# Mutational analysis of a minibinder against a recombination related exonuclease

The target is a recombination related exonuclease, with the sequence: MGTNMIRVLRELIEAARKRGDTVSVKHLSTILGDLQRIDKDCVTKLEFTNWIKSQFKAIENTQAAAEKANIEYTPDAEYLDLLAGLEYEYALEQLSEVQIRNYFAELVKLNSGITKGQLMKAIKEEFPGRYEGKVAAQVAGEFN

The starting minibinder has the sequence: SLPSLRALVARSAENVLSAIERLERRRAAADDDDEEEEEEGEESERRIRFMLLRLGAKMRFSARVAAQ

This is the structural model for those sequences.
């Protein structure tokens, strides 16, 4: 049965309200609104996983830009902790760098002429949303 | 569960260590006056610091679960 993250977020907001956790209610409500820009009524685990990745990338980019400009920027710790928990509980499980390397090693073993482009196509078809593209590309490059 | 949380933290820590090792290898191979490599090294350091920030969040989440 497929998970609907809109329903999950509504349930999490209700639970946070019942325990009086106003900080979580605020952050979860913002997250719900962001997810509803994808689809008002239904967001899949894959779509949510991609949204989580985009959030961490945006925070990373903001931090890097602030460092370059000598502006103090500290990401909201409570928001980061909430994202980490949501990632753990609901996002698609990510392959480790070792798992990606082992996967590519097996493909190379079966086809010694396989190109980097073919490795990247294979992981996209087999494990959609379950890897970081930059990491996979870096690891694929190890096989020349 | 606690075993699942331990695995999460371990995988994240392993990724950080791998990133550090890659940076060290790249710097060992670089020419002293290679400005392009120096810029990429600085960017890699920023990325590692961000990975550490995310690892900290995972550790705090895990500690909360364990305290229940």
């Amino acid at each position: 049965m497929g998970t609907n993250m809109i329903r999950v977020l509504r349930e999490l907001i209700e639970a946070a309200r019942k325990r009086g956790d106003t900080v979580s209610v605020k952050h979860l409500s913002t997250i719900l609104g962001d997810l509803q820009r994808i689809d008002k009524d239904c967001v899949t685990k894959l779509e949510f996983t991609n949204w989580i990745k985009s959030q961490f990338k945006a925070i990373e980019n903001t931090q890097a830009a602030a460092e370059k400009a000598n502006i103090e920027y500290t990401p909201d710790a409570e928001y980061l902790d909430l994202l980490a928990g949501l990632e753990y509980e609901y996002a698609l499980e990510q392959l480790s760098e070792v798992q990606i390397r082992n996967y590519f090693a097996e493909l190379v073993k079966l086809n010694s002429g396989i190109t980097k482009g073919q490795l990247m196509k294979a992981i996209k078809e087999e494990f959609p949303g379950r890897y970081e593209g930059k990491v996979a590309a870096q690891v694929a490059g190890e096989f020349n | 569960s606690l075993p699942s949380l331990r695995a999460l933290v371990a995988r994240s820590a392993e990724n950080v260590l791998s990133a550090i090792e890659r940076l060290e290898r790249r710097r060992a191979a670089a020419d002293d006056d290679d400005e392009e490599e120096e810029e990429e090294g600085e960017e890699s350091e920023r990325r590692i610091r961000f990975m550490l920030l995310r690892l900290g969040a995972k550790m705090r989440f895990s500690a909360r679960v364990a305290a229940q």

All structures and effects described here are computed predictions that no measurement has verified.

## The middle of the second helix

Carrying L53A, the binder is predicted to bind worse than the starting design. L53, in the binder's second helix, rests against target P75 and L80, whereas the alanine mutant cannot be placed reliably on the target. Alanine is probably too short to cover these nonpolar side chains, and the leucine stays.

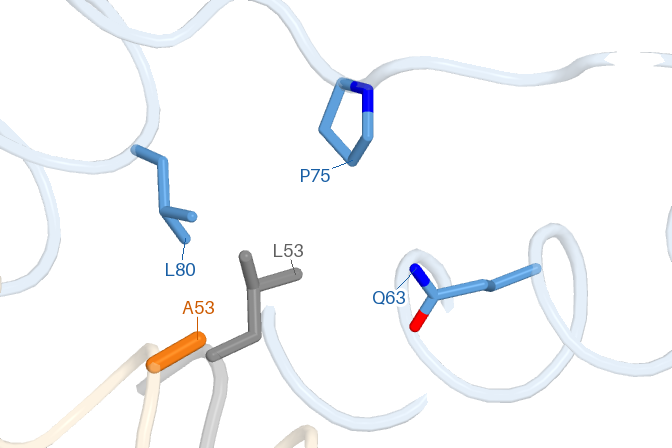
The binder's L53A mutation, with the old side chain in gray, the new one in orange, and target Q63, P75 and L80 in blue. Throughout, dashed lines are the polar contacts of just the one model drawn; a bond that most other predictions lack is treated as absent in the text.

The predicted outcome of F50A for engagement of the target is a loss. One turn from L53, the binder's F50 lies against target F56, I59 and E60. Without the ring, no dependable binding arrangement emerges, which suggests that it anchors the helix on this largely hydrophobic patch. F50 is retained.

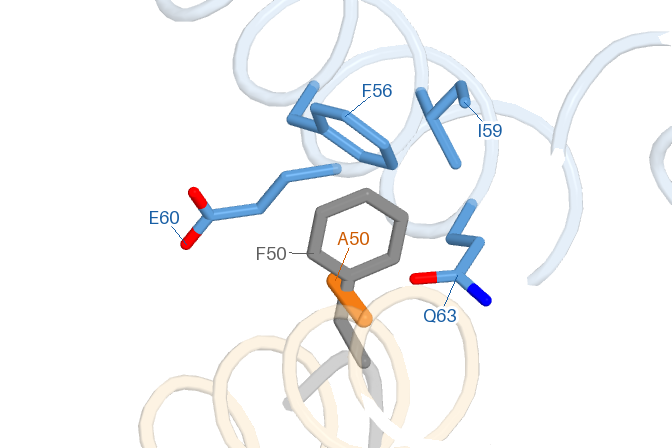
F50A on the binder, beside target F56, I59, E60 and Q63.

## The amino terminus and sites along both helices

For S1D, the computed binding verdict is neutral. The binder's first residue only grazes target Y88 as serine, and forms a backbone hydrogen bond to it as aspartate. That bond brings no evident benefit, perhaps because the chain end is mobile, and the mutation is not adopted.

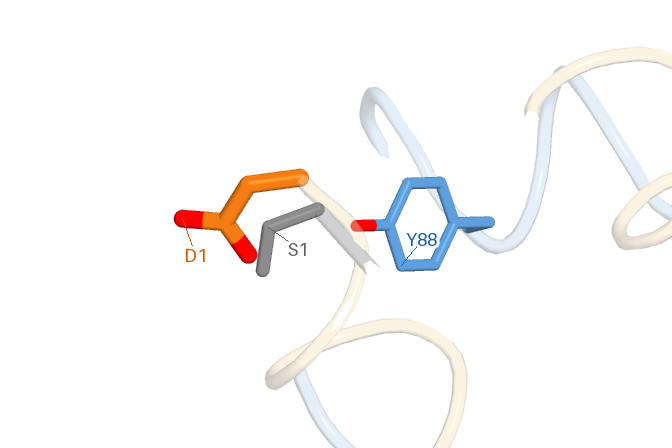
S1D on the binder, beside target Y88.

Against the best design so far, still the starting sequence, the N15D mutant wins on predicted affinity by a wide margin. In the binder's first helix, N15 scarcely reaches target E97, while D15 hydrogen bonds to its backbone. A carboxylate is a strong acceptor for a backbone amide, and this bond plausibly outweighs the repulsion from the nearby E97 side chain. N15D is carried forward.

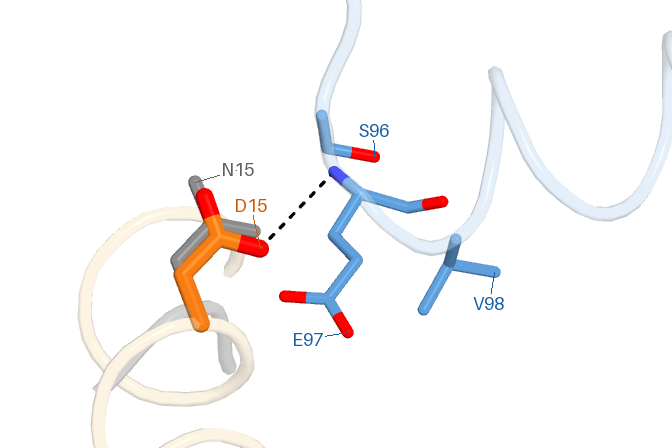
N15D on the binder, with target S96, E97 and V98.

E37A is expected to make no real difference to binding. This position in the binder's second helix has no persistent target contact as either glutamate or alanine, so its charge seems to matter little to the interface. The glutamate stays.

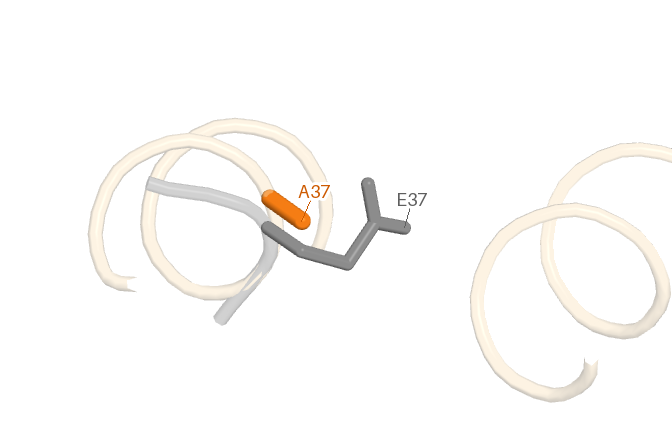
E37A on the binder, with no target residue close enough to draw.

With L5F, the binder is predicted to bind far worse than the best design so far. L5, early in the first helix, sits against target Y88, but the mutant has no well-defined placement. Although aromatic rings often pair favorably, the larger, more rigid phenylalanine may not fit where leucine does. L5 is kept.

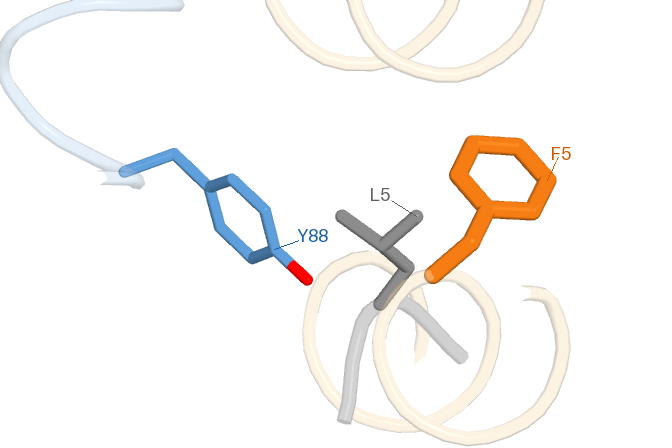
L5F on the binder, next to target Y88.

The modelled outcome of S18L is an improvement in binding. Serine at this first-helix position brushes target E97, and leucine extends that light contact to V98 and R101. Nearby, binder R11, E14 and D15 gain packing against target Q99, V98 and E97 respectively, while binder L8 loses its packing on target Y88. Leucine favors helices and may help seat this stretch of the binder, so the benefit could be largely indirect. S18L joins N15D.

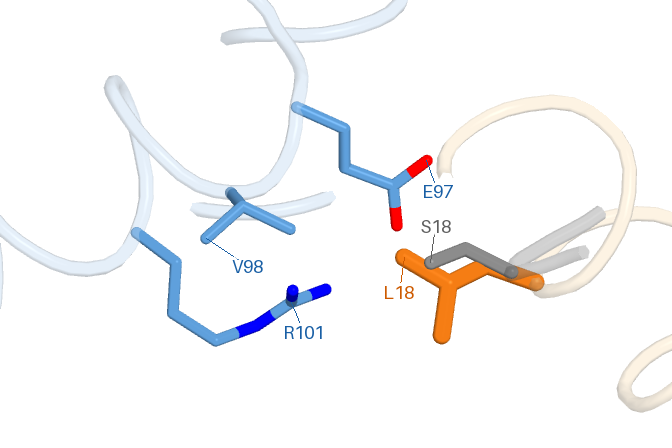
S18L on the binder, with target E97, V98 and R101.

Turning to S1A, the predicted binding verdict is unfavorable. In the best design so far, binder S1 makes a backbone hydrogen bond to target Y88. Alanine preserves it, and binder S4 gains packing on the same tyrosine, so the contacts do not explain the loss. Serine and the tolerated aspartate can both cap the start of a helix, which alanine does poorly, but this is conjecture. S1 remains.

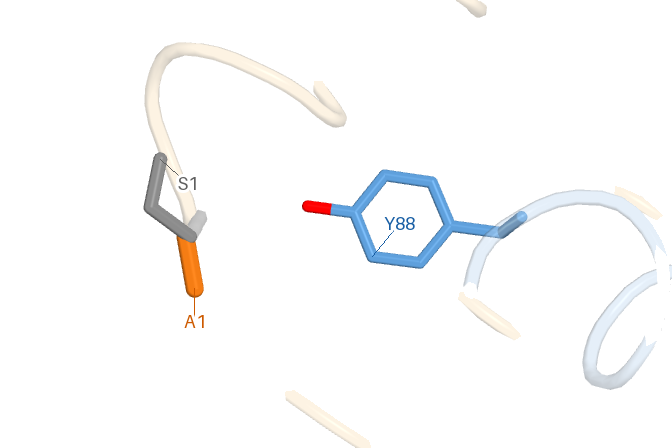
S1A on the binder, beside target Y88.

## Around the target's F56 and Y88

Compared with the best design so far, the F50W mutant loses heavily on computed affinity. The binder's phenylalanine fits against target F56, I59 and E60, whereas tryptophan leaves the binding arrangement uncertain. Since alanine is also unfavorable, the site appears to select for size and shape, and extra hydrophobic bulk does not help. F50 stays.

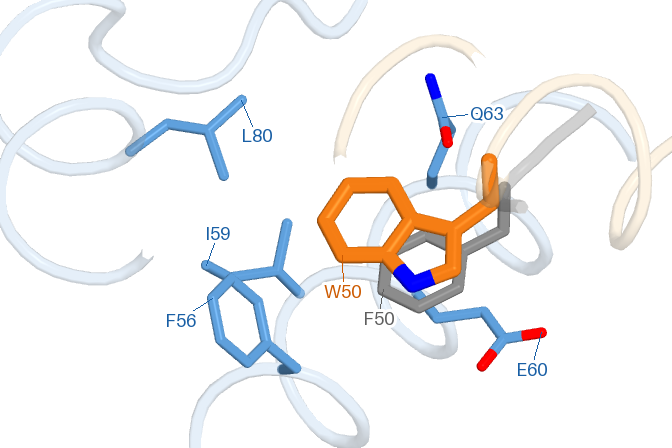
F50W on the binder, among target F56, I59, E60, Q63 and L80.

Carrying F61Y, the binder is predicted to bind better than the best design so far. F61, late in the second helix, contacts target G85 and Y88. Tyrosine keeps both contacts and also packs against and hydrogen bonds to target E89. Elsewhere, binder L8 regains target Y88 and binder R46 forms a salt bridge with target E67, though binder D15 loses its packing on target E97. The hydroxyl probably helps by reaching a polar partner without sacrificing the ring's fit. F61Y is carried forward.

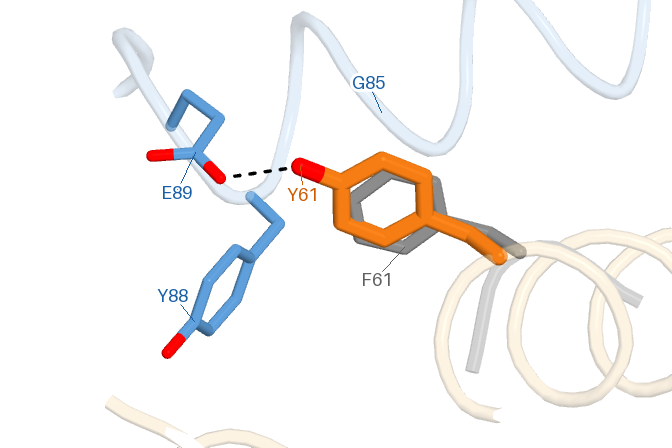
F61Y on the binder, with target G85, Y88 and E89.

The expected result of S4I is a large loss of binding. Both serine and isoleucine at this first-helix position only skim target Y88. Farther away, binder E14 loses its packing on target V98, and binder R47 its salt bridge with target E60. The local contacts offer no explanation, although the branched side chain may shift how the whole binder sits. The serine is retained.

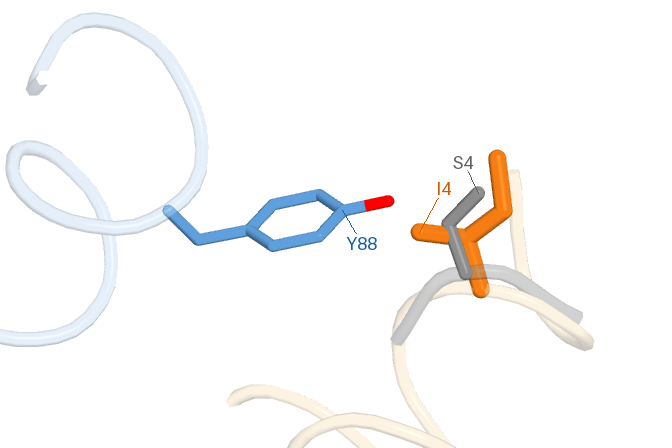
S4I on the binder, near target Y88.

## The target's E93 to Q99 stretch and F56 patch

For D15N and F50L together, the modelled binding verdict is strongly unfavorable. The pair replaces the binder aspartate that bonds to the backbone of target E97 and the binder ring that covers target F56, I59 and E60, and no reliable complex results. Earlier mutants make both changes suspect, but their shares cannot be separated here. Neither is kept.

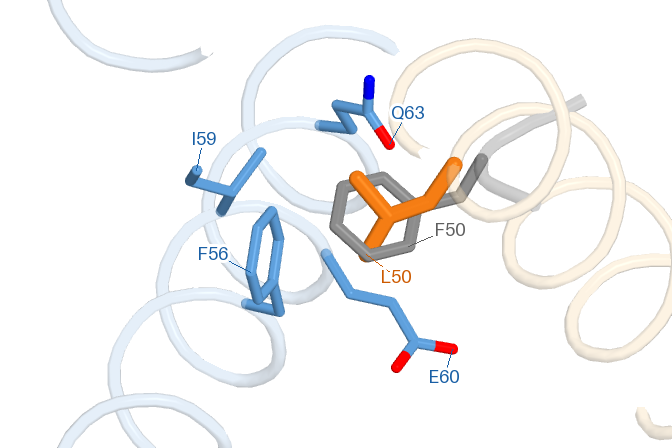
The binder's F50L mutation, with target F56, I59, E60 and Q63.

Against the best design so far, the R11A mutant loses on predicted affinity. R11, in the binder's first helix, forms a salt bridge with target E93 and leans on S96, whereas alanine makes no lasting contact. Arginine's reach and positive charge apparently suit this acidic loop, and it stays.

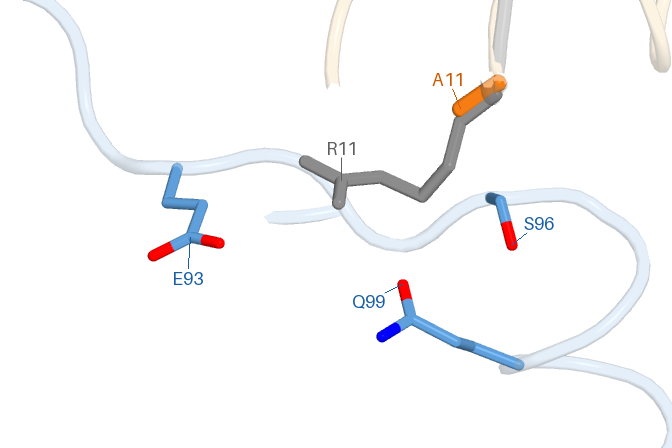
R11A on the binder, with target E93, S96 and Q99.

D15L is predicted to make the binder engage the target far more weakly. Leucine removes the like-charge pairing with target E97, but its side chain cannot hydrogen bond to that residue's backbone, and the mutant finds no convincing placement. With asparagine also much poorer, the position seems to favor the carboxylate itself. D15 is retained.

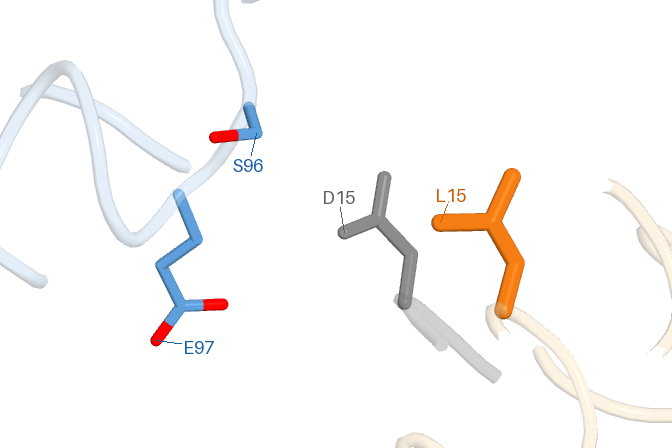
D15L on the binder, beside target S96 and E97.

## The target's L80 to Y88 helix and outlying binder positions

Bearing both L8F and S62L, the binder is expected to bind better than the best design so far. In the first helix, L8 contacts target Y88, and F8 spans both E87 and Y88. Position 62, in the second helix, has no stable target contact before or after. Binder S4 and the backbone of L5 gain hydrogen bonds to target Y88, and binder A57 gains packing on target D81, while binder L53 loses target L80. The broader ring could explain the gain, as could helix stabilization by leucine, but neither mutation is tested alone. Both are carried forward.

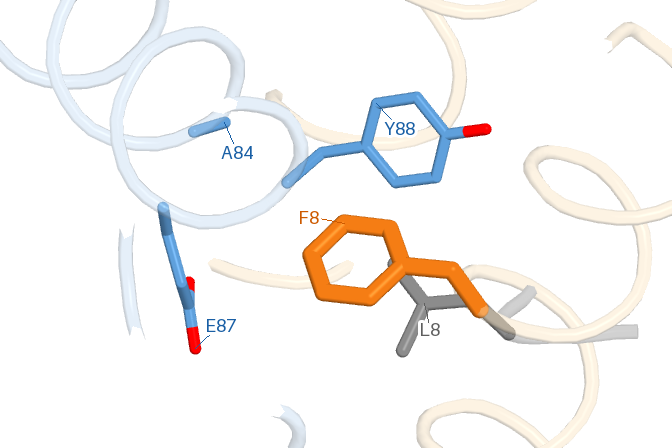
The binder's L8F mutation, with target A84, E87 and Y88.

The computed outcome of V16T is essentially no change in binding. Although it adjoins D15 in the binder's first helix, neither valine nor the similarly shaped threonine holds a contact with the target, which probably explains the tolerance. The valine stays.

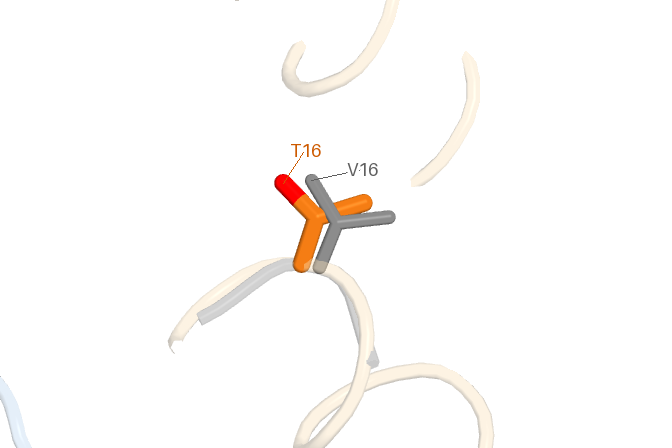
V16T on the binder, with no target residue near enough to show.

Looking at R47Y and A57P together, the predicted binding verdict is unfavorable. Both lie in the binder's second helix. Position 47 trades a salt bridge with target E60 for packing on K134 and V135, while position 57 keeps target L80 but loses D81. Binder R46 moves its packing from target E67 to E60, forming a salt bridge there, and binder D15 gains packing on target E97. However, binder F50 and L53 lose target I59 and P75 respectively. Proline may distort the helix, or tyrosine may draw it out of position, and this mutant cannot distinguish the two. Neither is adopted.

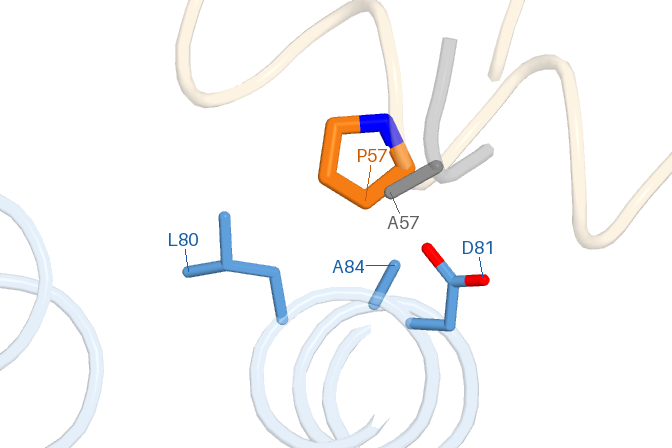
The binder's A57P mutation, with target L80, D81 and A84.

Set against the best design so far, the K58L mutant loses on modelled affinity. K58, in the binder's second helix, lightly touches target A84 and E87, while leucine settles against A84 and Y88. Binder R11, L53 and Y61 gain contacts with target Q94, L80 and D81 respectively. Yet binder S4 loses its hydrogen bond to target Y88, and binder F8 and L53 lose target E87 and P75 respectively. Leucine may disturb the arrangement around Y88, and it also removes a positive charge near an acidic surface. K58 is kept.

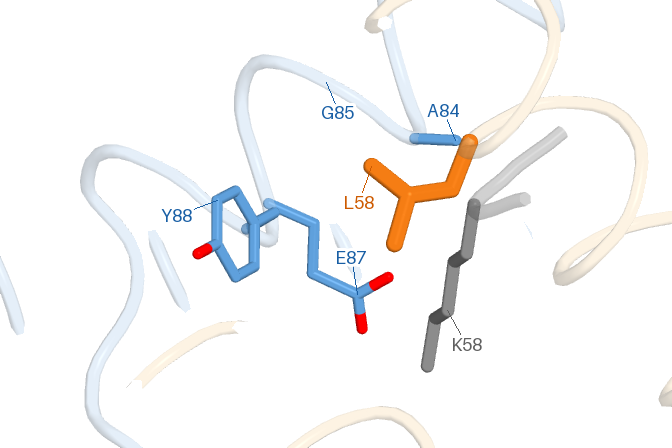
K58L on the binder, with target A84, G85, E87 and Y88.

## The interface as a whole

The best design overall combines L8F, N15D, S18L, F61Y and S62L. It is predicted to bind far better than the starting design, and its interface is modelled with confidence.

Its sequence is: SLPSLRAFVARSAEDVLLAIERLERRRAAADDDDEEEEEEGEESERRIRFMLLRLGAKMRYLARVAAQ

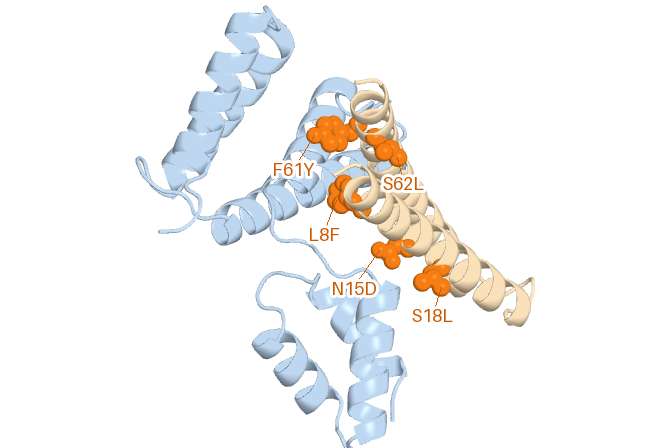
The final complex, with the target in pale blue, the binder in pale orange and the side chains that differ from the start as orange spheres.

The predictions favor a binder that covers the target's hydrophobic patches with closely fitted side chains. Binder position 50 prefers phenylalanine against target F56 and I59, and position 53 prefers leucine against target P75. Around target Y88, the favored binder residues are small polar ones at 1 and 4, leucine at 5, and a tyrosine at 61 that also bonds to target E89. Phenylalanine at 8 is supported only in combination with leucine at 62.

Among polar contacts, the predictions most clearly favor aspartate at binder position 15, facing the backbone of target E97, and arginine at 11, facing target E93, with leucine at 18 alongside. Binder R22, R47, R49, R54 and R60 pair with target E97, E60, E67, E87 and D81 respectively, which suggests a preference for positive charge, although none is mutated alone.

The predictions disfavor trimming binder positions 1, 11, 50 or 53 to alanine, adding bulk at 4, 5 or 50, replacing D15 or K58 with leucine, and combining tyrosine at 47 with proline at 57. Shape and well-placed polar groups appear to count for more on this target than added hydrophobic surface.